Researcher: The target is the conjugative transfer signal peptidase TraF from Alphaproteobacteria, possibly just one domain of it. The binder is a nanobody, and both chains are numbered sequentially as shown.
Target: MTRRRYFILTLFLAGGLGGSFATVAWLDPRPRLIWNASASAPIGLYRLQVGNQAARGDLVAIMPPRDLAQQMAKRRYLANGMPMLKRIAALPGQTVCRHGANVSIDGARVAVAHPRDRSGRPLPVWRGCHIVLAQQLFVINAVPDSFDSRYFGPIPDAGLIGRAQPLFTRDAPDEPPVWRGLGHSTASPTATKDHSPCR
Starting nanobody: EVQLQESGGGLVQAGGSLRLSCAASGSISDAYSMGWYRQAPGKQREVVAVIYGDDNPSYVDSVKGRFTISRDNAKNTVYLQMNSLKPEDTAVYYCNVFGFFSSDYEEWGKGTLVTVSS

Predicted structure:
């Protein structure tokens, strides 16, 4: 094989790879798939339905604001540049309150906050009652150990990427992943078998 | 240590406009959020507007469309442009600075009085 053939082949491969990167950058693709490694939602692969159409109860991918993102990355709660996968618990116009460890929405208790994380570091505390403002969201996952709005309160909705649909997830860390498919709704999001507060 | 000073309050007739300013003495990270709150006589302090470190504003419904919050990070200053003022906007207006992990250690200004006459 001649030097000229190696040179031409190398240029072709380099041009193909460079063209591929330029095409992706020019098209500005939005994330369609994410892997959730956090135990705050079922671990596995999710499809994102990109948009700002989010309702109470929806599981969404949302980018935390910069201050929050930096602190979460420092504590290794979430890798830098990654969205959170959280469930919308309150929308603009609803009242959210925290009294001690108890978090309520419109007078109904929805979550209990811990004073410290698993490493013993203090978790943030907000106090009193606040109306969720326009262009804010309040997010709470059912899992007791979720780092969510029970600690940081409402966040801007500007980071909202879209609704998250499970594709290939597992219900517990020691269970095999299950293919959830697209458009199939009979696998209810398992609010079942979270560990009881009594334990 | 950061100190906040509000200015721009005063007496204005209904339908009028005011621009409040809040200057910080010292260095504030541009990752922190800033906000405007108000306290009417005999009422609790309430949020009016918040602007996050990435310049995303949020407003209480009663002022949406009339008030505009903005910030100038080079001057460490937050502004509240108040248009179409109503008598019920009469209050002492406070600015603050806060972070999501620093909510126990907020910094507040001393307040500026806004009076809207009918």
């Amino acid at each position: 094989m001649t030097r000229r053939r190696y040179f031409i082949l190398t240029l072709f491969l380099a041009g193909g790879l460079g063209g591929s990167f330029a095409t992706v950058a020019w098209l500005d693709p939005r994330p369609r798939l994410i892997w959730n490694a956090s135990a705050s939602a079922p671990i596995g692969l999710y499809r994102l339905q990109v948009g700002n159409q989010a309702a109470r109860g929806d599981l969404v991918a949302i980018m935390p604001p910069r201050d929050l993102a930096q602190q979460m990355a420092k504590r290794r709660y979430l890798a830098n540049g990654m969205p959170m996968l959280k469930r919308i618990a309150a929308l603009p116009g609803q009242t959210v309150c925290r009294h001690g460890a108890n978090v309520s929405i419109d007078g109904a208790r929805v979550a209990v906050a811990h004073p410290r994380d698993r490493s013993g570091r203090p978790l943030p505390v907000w106090r009193g009652c606040h109306i969720v403002l326009a262009q804010q969201l309040f997010v709470i996952n059912a899992v007791p150990d979720s780092f969510d709005s029970r600690y940081f309160g409402p966040i801007p909705d500007a980071g909202l990427i879209g609704r998250a649909q499970p594709l290939f997830t597992r219900d517990a860390p020691d269970e095999p992943p299950v293919w959830r498919g697209l458009g199939h709704s009979t696998a209810s999001p398992t609010a079942t078998k979270d560990h009881s507060p009594c334990r | 240590e950061v100190q906040l000073q509000e200015s721009g309050g005063g007496l204005v007739q209904a339908g009028g406009s005011l621009r409040l300013s809040c200057a910080a003495s010292g260095s504030i990270s541009d990752a922190y959020s800033m906000g405007w709150y108000r306290q009417a006589p005999g009422k609790q302090r309430e949020v009016v507007a918040v602007i996050y470190g990435d310049d995303n504003p949020s407003y209480v419904d009663s002022v949406k469309g009339r008030f505009t919050i903005s910030r100038d990070n080079a001057k460490n200053t937050v502004y509240l442009q108040m248009n179409s003022l109503k008598p019920e906007d009469t209050a002492v207006y406070y600015c603050n600075v806060f972070g999501f992990f620093s909510s126990d250690y907020e910094e507040w200004g001393k307040g500026t009085l806004v009076t809207v006459s009918s």
How does the starting design sit?

Modeller: In the modelled complex, CDR3 does much of the work. F100 lies against target residues P65, D67, L68, F152 and I155, while F101 reaches L68, Q71, R75, P124 and F147. CDR2 covers another patch: Y52 hydrogen-bonds to Q136 and touches P156, and S58 rests on L133 and Q136. All of this, the poses and the effects on binding alike, comes from a structure prediction model, not from a laboratory test. Whether any of these designs really binds is unknown.

Researcher: Would S58→F + F100→Y + F101→D tighten or loosen the grip on the target?

Modeller: Loosen it, by a large predicted margin. The model no longer settles on a trustworthy pose, so the old contacts of all three residues can't be counted on. F101→D puts a charge where a greasy ring met L68, P124 and F147, a plausible part of the problem, but the three substitutions can't be separated. The parent sequence stays.

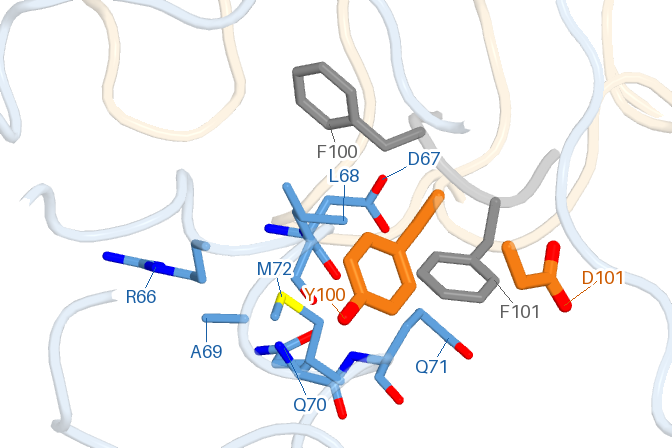
F100→Y and F101→D laid onto the earlier pose, with the old side chains gray, the new ones orange and target residues including D67, L68 and Q71 blue. These views use one predicted model apiece and draw its polar contacts as dashes; the text counts only contacts that most of the models share.

Researcher: I'm worried F98→W + F100→L + Y105→R, all in CDR3, might wreck binding. Should I be?

Modeller: No, it is predicted to improve binding. F98 had no lasting contact, whereas W98 meets target P124, W126 and F152. L100 touches fewer residues than F100 did, keeping L68 and F152 and adding P124; R105 only grazes R127. The whole pose shifts too: Y52 gains a hydrogen bond to the backbone of P154, while A31 and N56 lose contacts. The larger aromatic surface of W98 probably helps, though no variant isolates it. W98, L100 and R105 all join the parent sequence.

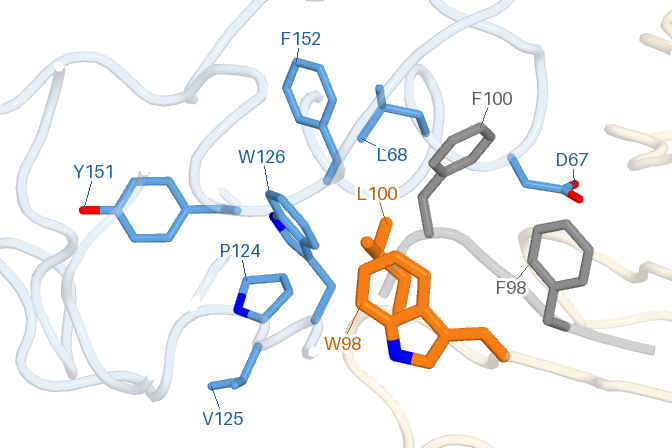
F98→W and F100→L beside target residues L68, P124, W126 and F152.

Researcher: I would appreciate it if you could let me know whether Y52→F + F101→R tends to improve or spoil binding to the target.

Modeller: It tends to spoil it, badly, according to the model, which finds no pose it can trust. In the parent sequence, the Y52 side chain hydrogen-bonds to Q136 and to the backbone of P154. Phenylalanine has no hydroxyl to do that. F101→R also sets a positive charge near target R75, so either substitution could be to blame. Neither is kept.

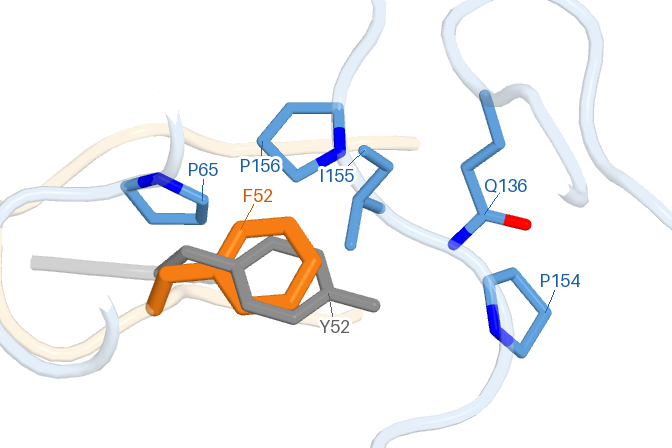
Y52→F laid onto the earlier pose, near target residues P65, Q136, P154 and P156.

Researcher: Does Y59→H + F101→D leave binding unchanged?

Modeller: No, predicted binding goes down a long way, again without a reliable pose. Y59, in CDR2, holds target Q135 through its backbone, so losing its side chain doesn't obviously explain the drop. The charge at 101, amid P124 and F147, is the likelier culprit, but that is an inference. The parent sequence stands.

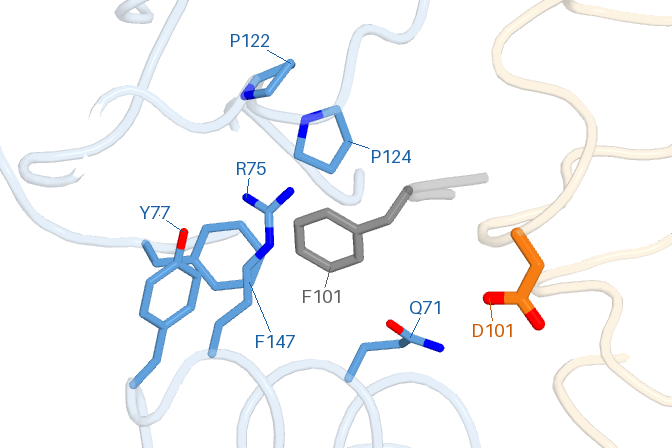
F101→D laid onto the earlier pose, near target residues Q71, R75, P124 and F147.

Researcher: True or false: the S58→I + F101→Y variant would outperform the parent sequence in binding the target.

Modeller: False; it is expected to underperform by a wide margin, and its pose is uncertain. Y101 keeps an aromatic ring but adds a polar hydroxyl, and I58 gives up the small polar side chain that sat on L133 and Q136. Which change matters more is unclear. Both are dropped.

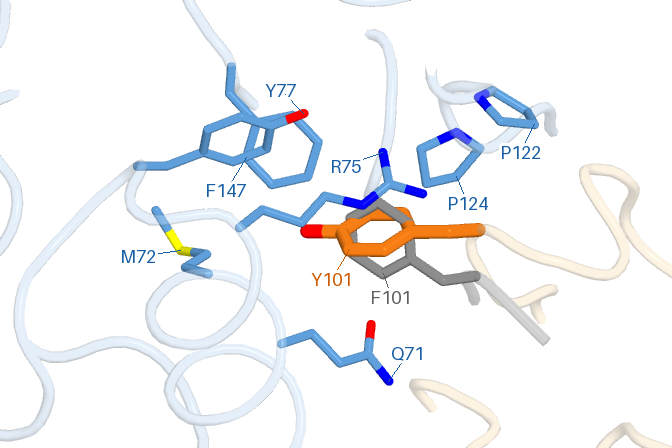
F101→Y near target residues Q71, R75, P124 and F147.

Researcher: Would Y52→V + F101→D tighten or loosen the grip?

Modeller: Loosen it, and the predicted loss is large. Here the contacts are readable: V52 keeps P156 but loses P65 and both hydrogen bonds, which valine's side chain can't form. D101 merely brushes Q71, and framework residue Y37 lets go of H130. With both sites weakened, the blame is shared, and the parent sequence is unchanged.

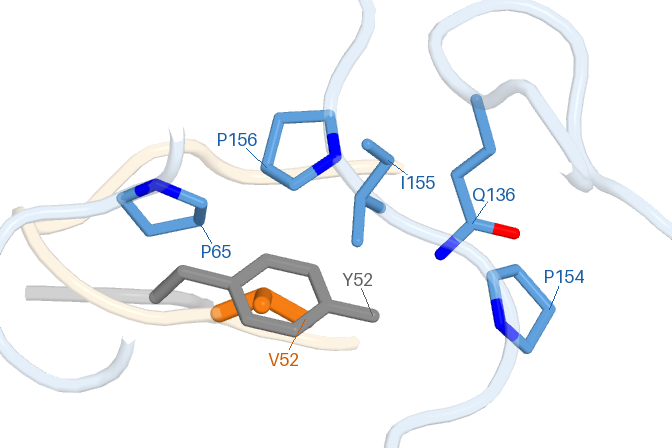
Y52→V near target residues P65, Q136, P154 and P156.

Researcher: I'm worried Y59→D + W98→F might wreck binding. Should I be?

Modeller: Yes, binding is predicted to worsen greatly, with no dependable pose. W98 had been resting on P124, W126 and F152, and phenylalanine offers a smaller aromatic surface there. Y59→D brings in a negative charge as well, so the tryptophan's share remains unproven. W98 and Y59 stay.

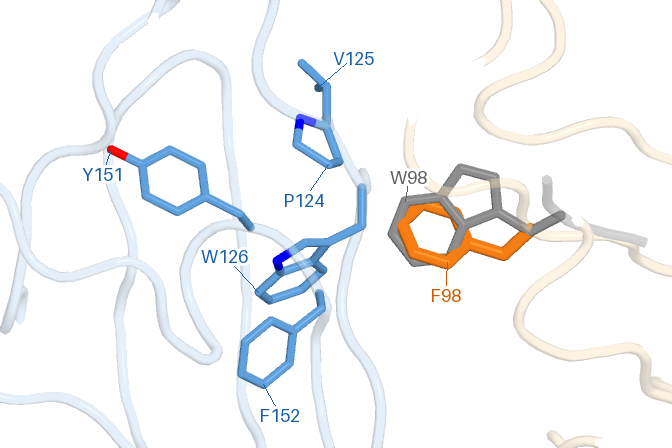
W98→F near target residues P124, W126 and F152.

Researcher: I'd appreciate knowing whether V50→A + S58→N, both in CDR2, tends to improve or spoil binding.

Modeller: It tends to spoil it, and severely, in the model's estimate. V50 only grazes Q136, while S58 rests on L133 and Q136. Asparagine is bulkier than serine, which may not suit that spot, but the pose is too uncertain to show it. The parent sequence keeps V50 and S58.

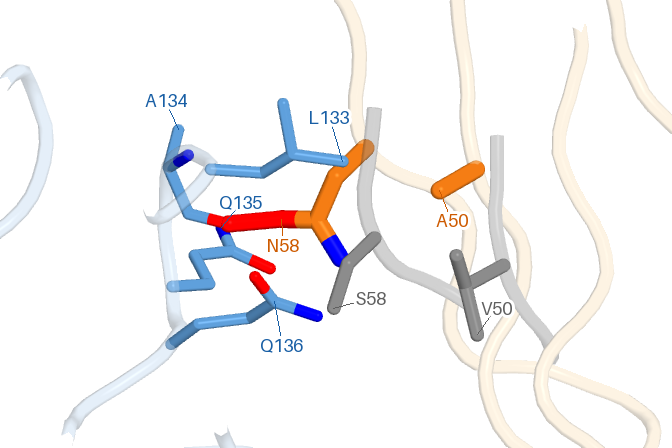
V50→A and S58→N near target residues L133, A134, Q135 and Q136.

Researcher: Does N56→D + R105→T leave binding unchanged?

Modeller: No, predicted binding goes down sharply. T105 makes firmer contact with target R127 than R105 did, yet D56 loses P156. Nearby, S58 comes off L133 and Q136, and Y59 loses its backbone hydrogen bond to Q135. The wider loss in CDR2 probably outweighs the one gain. Neither substitution is carried forward.

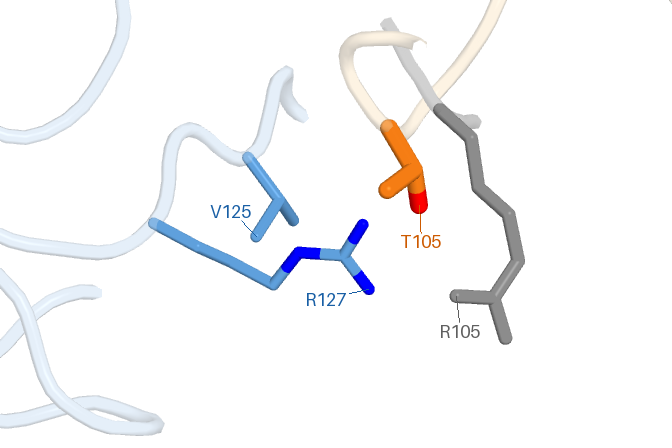
R105→T near target residues V125 and R127.

Researcher: True or false: the Y52→R + L100→I variant would outperform the parent sequence.

Modeller: False; it is predicted to fall far short, with no clear pose. Arginine swaps the aromatic ring of Y52 for a charged chain beside P65 and P156, which likely costs more than the modest leucine-to-isoleucine change. The pair was never split, so that stays a guess. Y52 and L100 remain.

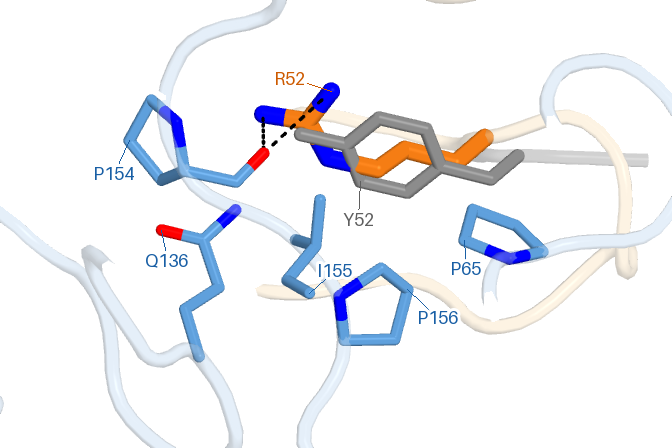
Y52→R near target residues P65, Q136, P154 and P156.

Researcher: Would Y32→I + S58→N + F101→H tighten or loosen the grip?

Modeller: Loosen it, heavily, by the model's reckoning, and the pose is lost. Y32, in CDR1, lies on target L68 and F152; isoleucine is greasy but not aromatic. Histidine at 101 is more polar than phenylalanine. With three positions altered together, no single cause stands out, and the parent sequence holds.

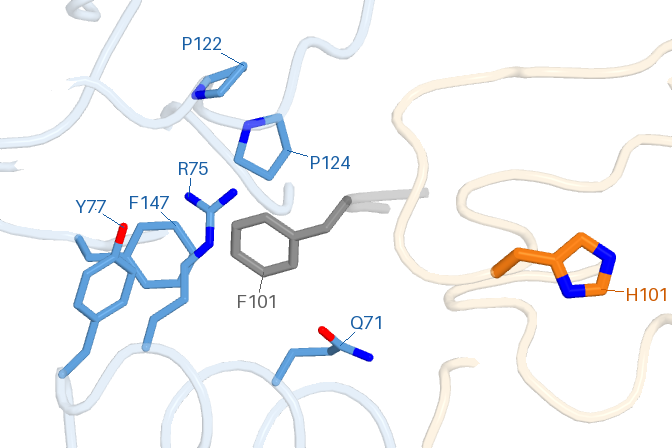
F101→H laid onto the earlier pose, near target residues Q71, R75, P124 and F147.

Researcher: I'm worried Y32→A + D104→Y might wreck binding. Should I be?

Modeller: Yes, a large loss is predicted, and the model can't place the variant with confidence. Alanine removes nearly all of the side chain that covered L68 and F152, a reasonable suspect. D104 had only slight contact with V125 and R127, though its replacement may contribute. Both original residues stay.

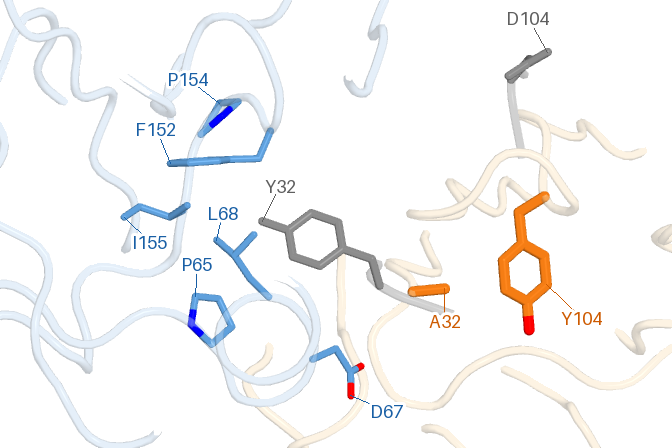
Y32→A and D104→Y laid onto the earlier pose, near target residues D67, L68, F152 and P154.

Researcher: I'd like to know whether Y59→F + L100→N tends to improve or spoil binding.

Modeller: It tends to spoil it, though the predicted drop is less severe than the earlier ones. N100 loses L68, P124 and F152, as might be expected of a polar side chain in a greasy spot. F59 loses the backbone hydrogen bond to Q135, and N56 leaves P156. New contacts from Y32 to D67, W98 to G153 and F101 to L68 don't make up for it. The parent sequence is kept.

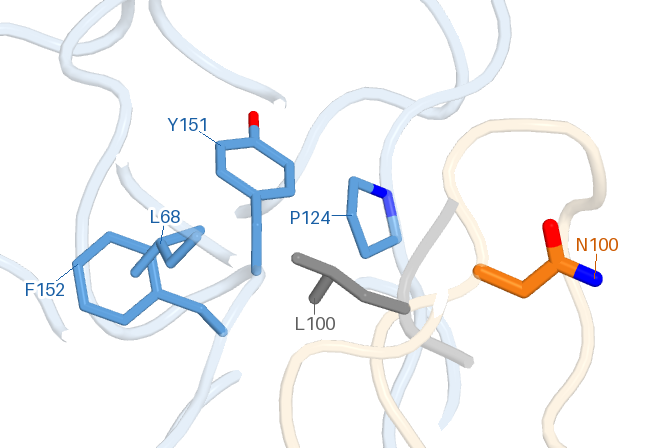
L100→N near target residues L68, P124 and F152.

Researcher: Does L100→R + F101→S leave binding unchanged?

Modeller: No, it goes down markedly in the prediction, and no pose is convincing. Two neighbouring greasy side chains give way to a charged one and a small polar one, a poor match for L68, P124, F147 and F152. Their separate costs are unknown. L100 and F101 stay.

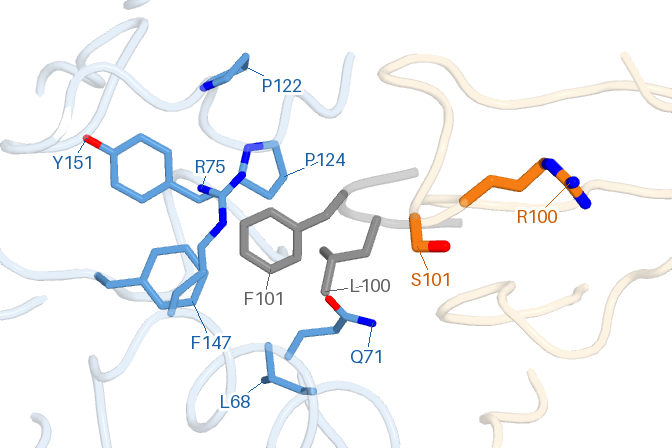
L100→R and F101→S laid onto the earlier pose, near target residues L68, Q71, P124 and F147.

Researcher: True or false: the D30→N + E106→Q variant would outperform the parent sequence.

Modeller: True, it is predicted to outperform it. The contacts hardly say why: N30 in CDR1 just grazes Q71, and Q106 in CDR3 just grazes W126. Each substitution removes a negative charge, which may matter more than the touches themselves. N30 and Q106 both enter the parent sequence.

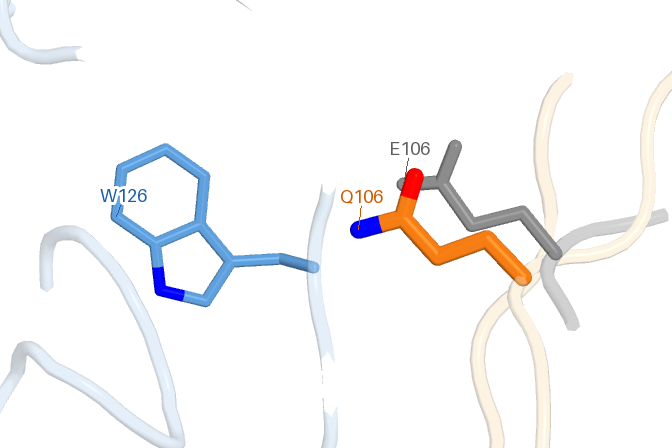
E106→Q near target residue W126.

Researcher: Would Y59→L + W98→I + F101→W tighten or loosen the grip?

Modeller: Loosen it, with a large predicted loss. I98 has no lasting contact where W98 met V125, W126 and F152, which fits the loss of a broad aromatic side chain. W101 keeps Q71, R75, P124 and F147 but loses Y77 and a backbone hydrogen bond to Q71. Q106 gains a hydrogen bond to the backbone of R127, evidently not enough. None of the three is kept.

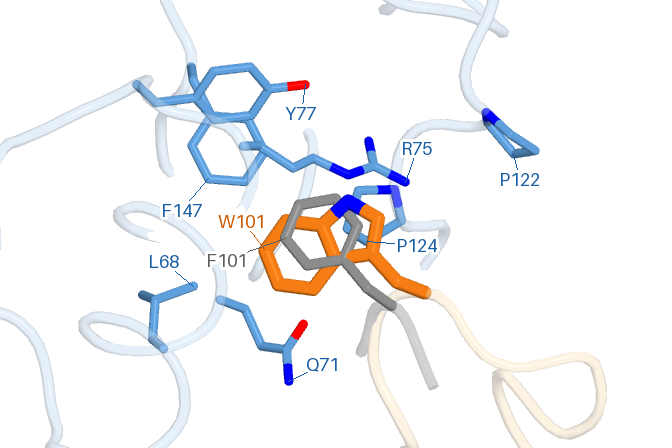
F101→W near target residues Q71, R75, Y77, P124 and F147.

Researcher: I'm worried S29→K + G99→Y might wreck binding. Should I be?

Modeller: No, it is predicted to enhance it. The new side chains explain little: K29 in CDR1 skims R66 and D67, and Y99 in CDR3 has no steady contact. The visible gains lie elsewhere. Y32 hydrogen-bonds to the backbone of P154, S58 does the same with A134, and Y52 reaches I155. How the substitutions lead to those gains isn't clear. K29 and Y99 are carried forward.

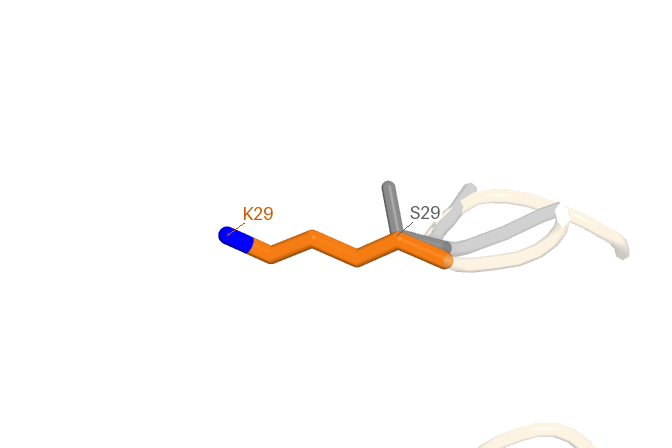
S29→K, with no target residue close enough to be drawn.

Researcher: Does N56→G + P57→T, in CDR2, tend to improve or spoil binding?

Modeller: It tends to spoil it, by a plain but not extreme predicted margin. G56 has no side chain to rest on P156, whereas T57 grazes Q135 just as P57 did. Y32 also loses its hydrogen bond to the backbone of P154, and V50 loses L133. The missing N56 side chain is a likely factor, not a proven one. The parent sequence stands.

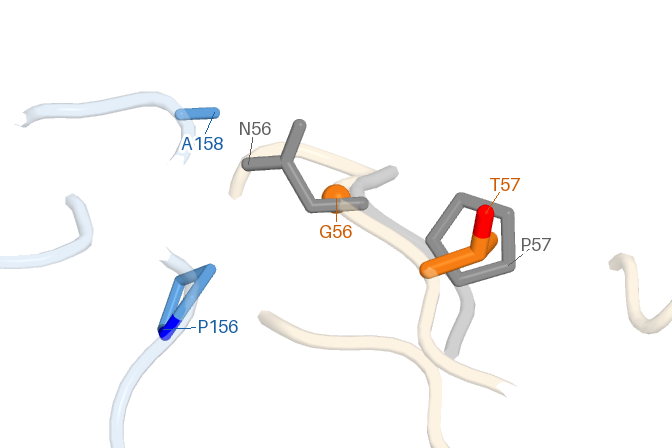
N56→G and P57→T near target residues P156 and A158.

Researcher: Which design comes out best overall?

Modeller: The S29→K + G99→Y variant, which also carries W98, L100, R105, N30 and Q106. It is predicted to bind far better than the starting design, and its modelled interface is confident.
Final nanobody: EVQLQESGGGLVQAGGSLRLSCAASGSIKNAYSMGWYRQAPGKQREVVAVIYGDDNPSYVDSVKGRFTISRDNAKNTVYLQMNSLKPEDTAVYYCNVWYLFSSDRQEWGKGTLVTVSS

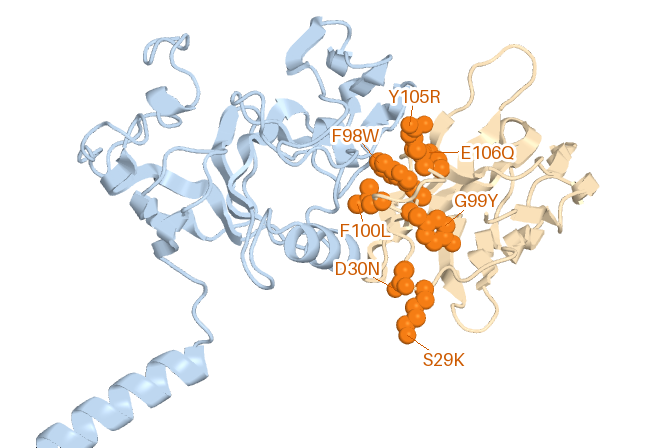
The whole final complex, with the target pale blue, the binder pale orange and the side chains that differ from the start shown as orange spheres.

Researcher: So what does this target want from a binder?

Modeller: The predictions favor a greasy CDR3. Position 98 wants a broad aromatic: tryptophan came in with an improvement, and both variants replacing it, with phenylalanine or isoleucine, fell far behind. Position 100 favors leucine against L68, P124 and F152; asparagine and arginine look poor there, and isoleucine is unproven. Position 101 favors phenylalanine. Every variant that changed it did far worse, whether the newcomer was charged, polar or another aromatic.

In CDR2, keep tyrosine at 52, where its ring meets I155 and P156 and its side chain hydrogen-bonds to Q136 and the backbone of P154. Keep small, polar serine at 58, near L133, A134 and Q136, and asparagine at 56, against P156. In CDR1, keep tyrosine at 32, over L68 and F152.

Avoid charge or lost bulk in the greasy CDR3 contacts, and avoid trading away Y52's hydrogen bonds. At the edges, fewer negative charges may help, as at 30 and 106, but the contacts don't settle that. Since every variant changed at least two positions, these are leanings from combined evidence, not verdicts on single residues.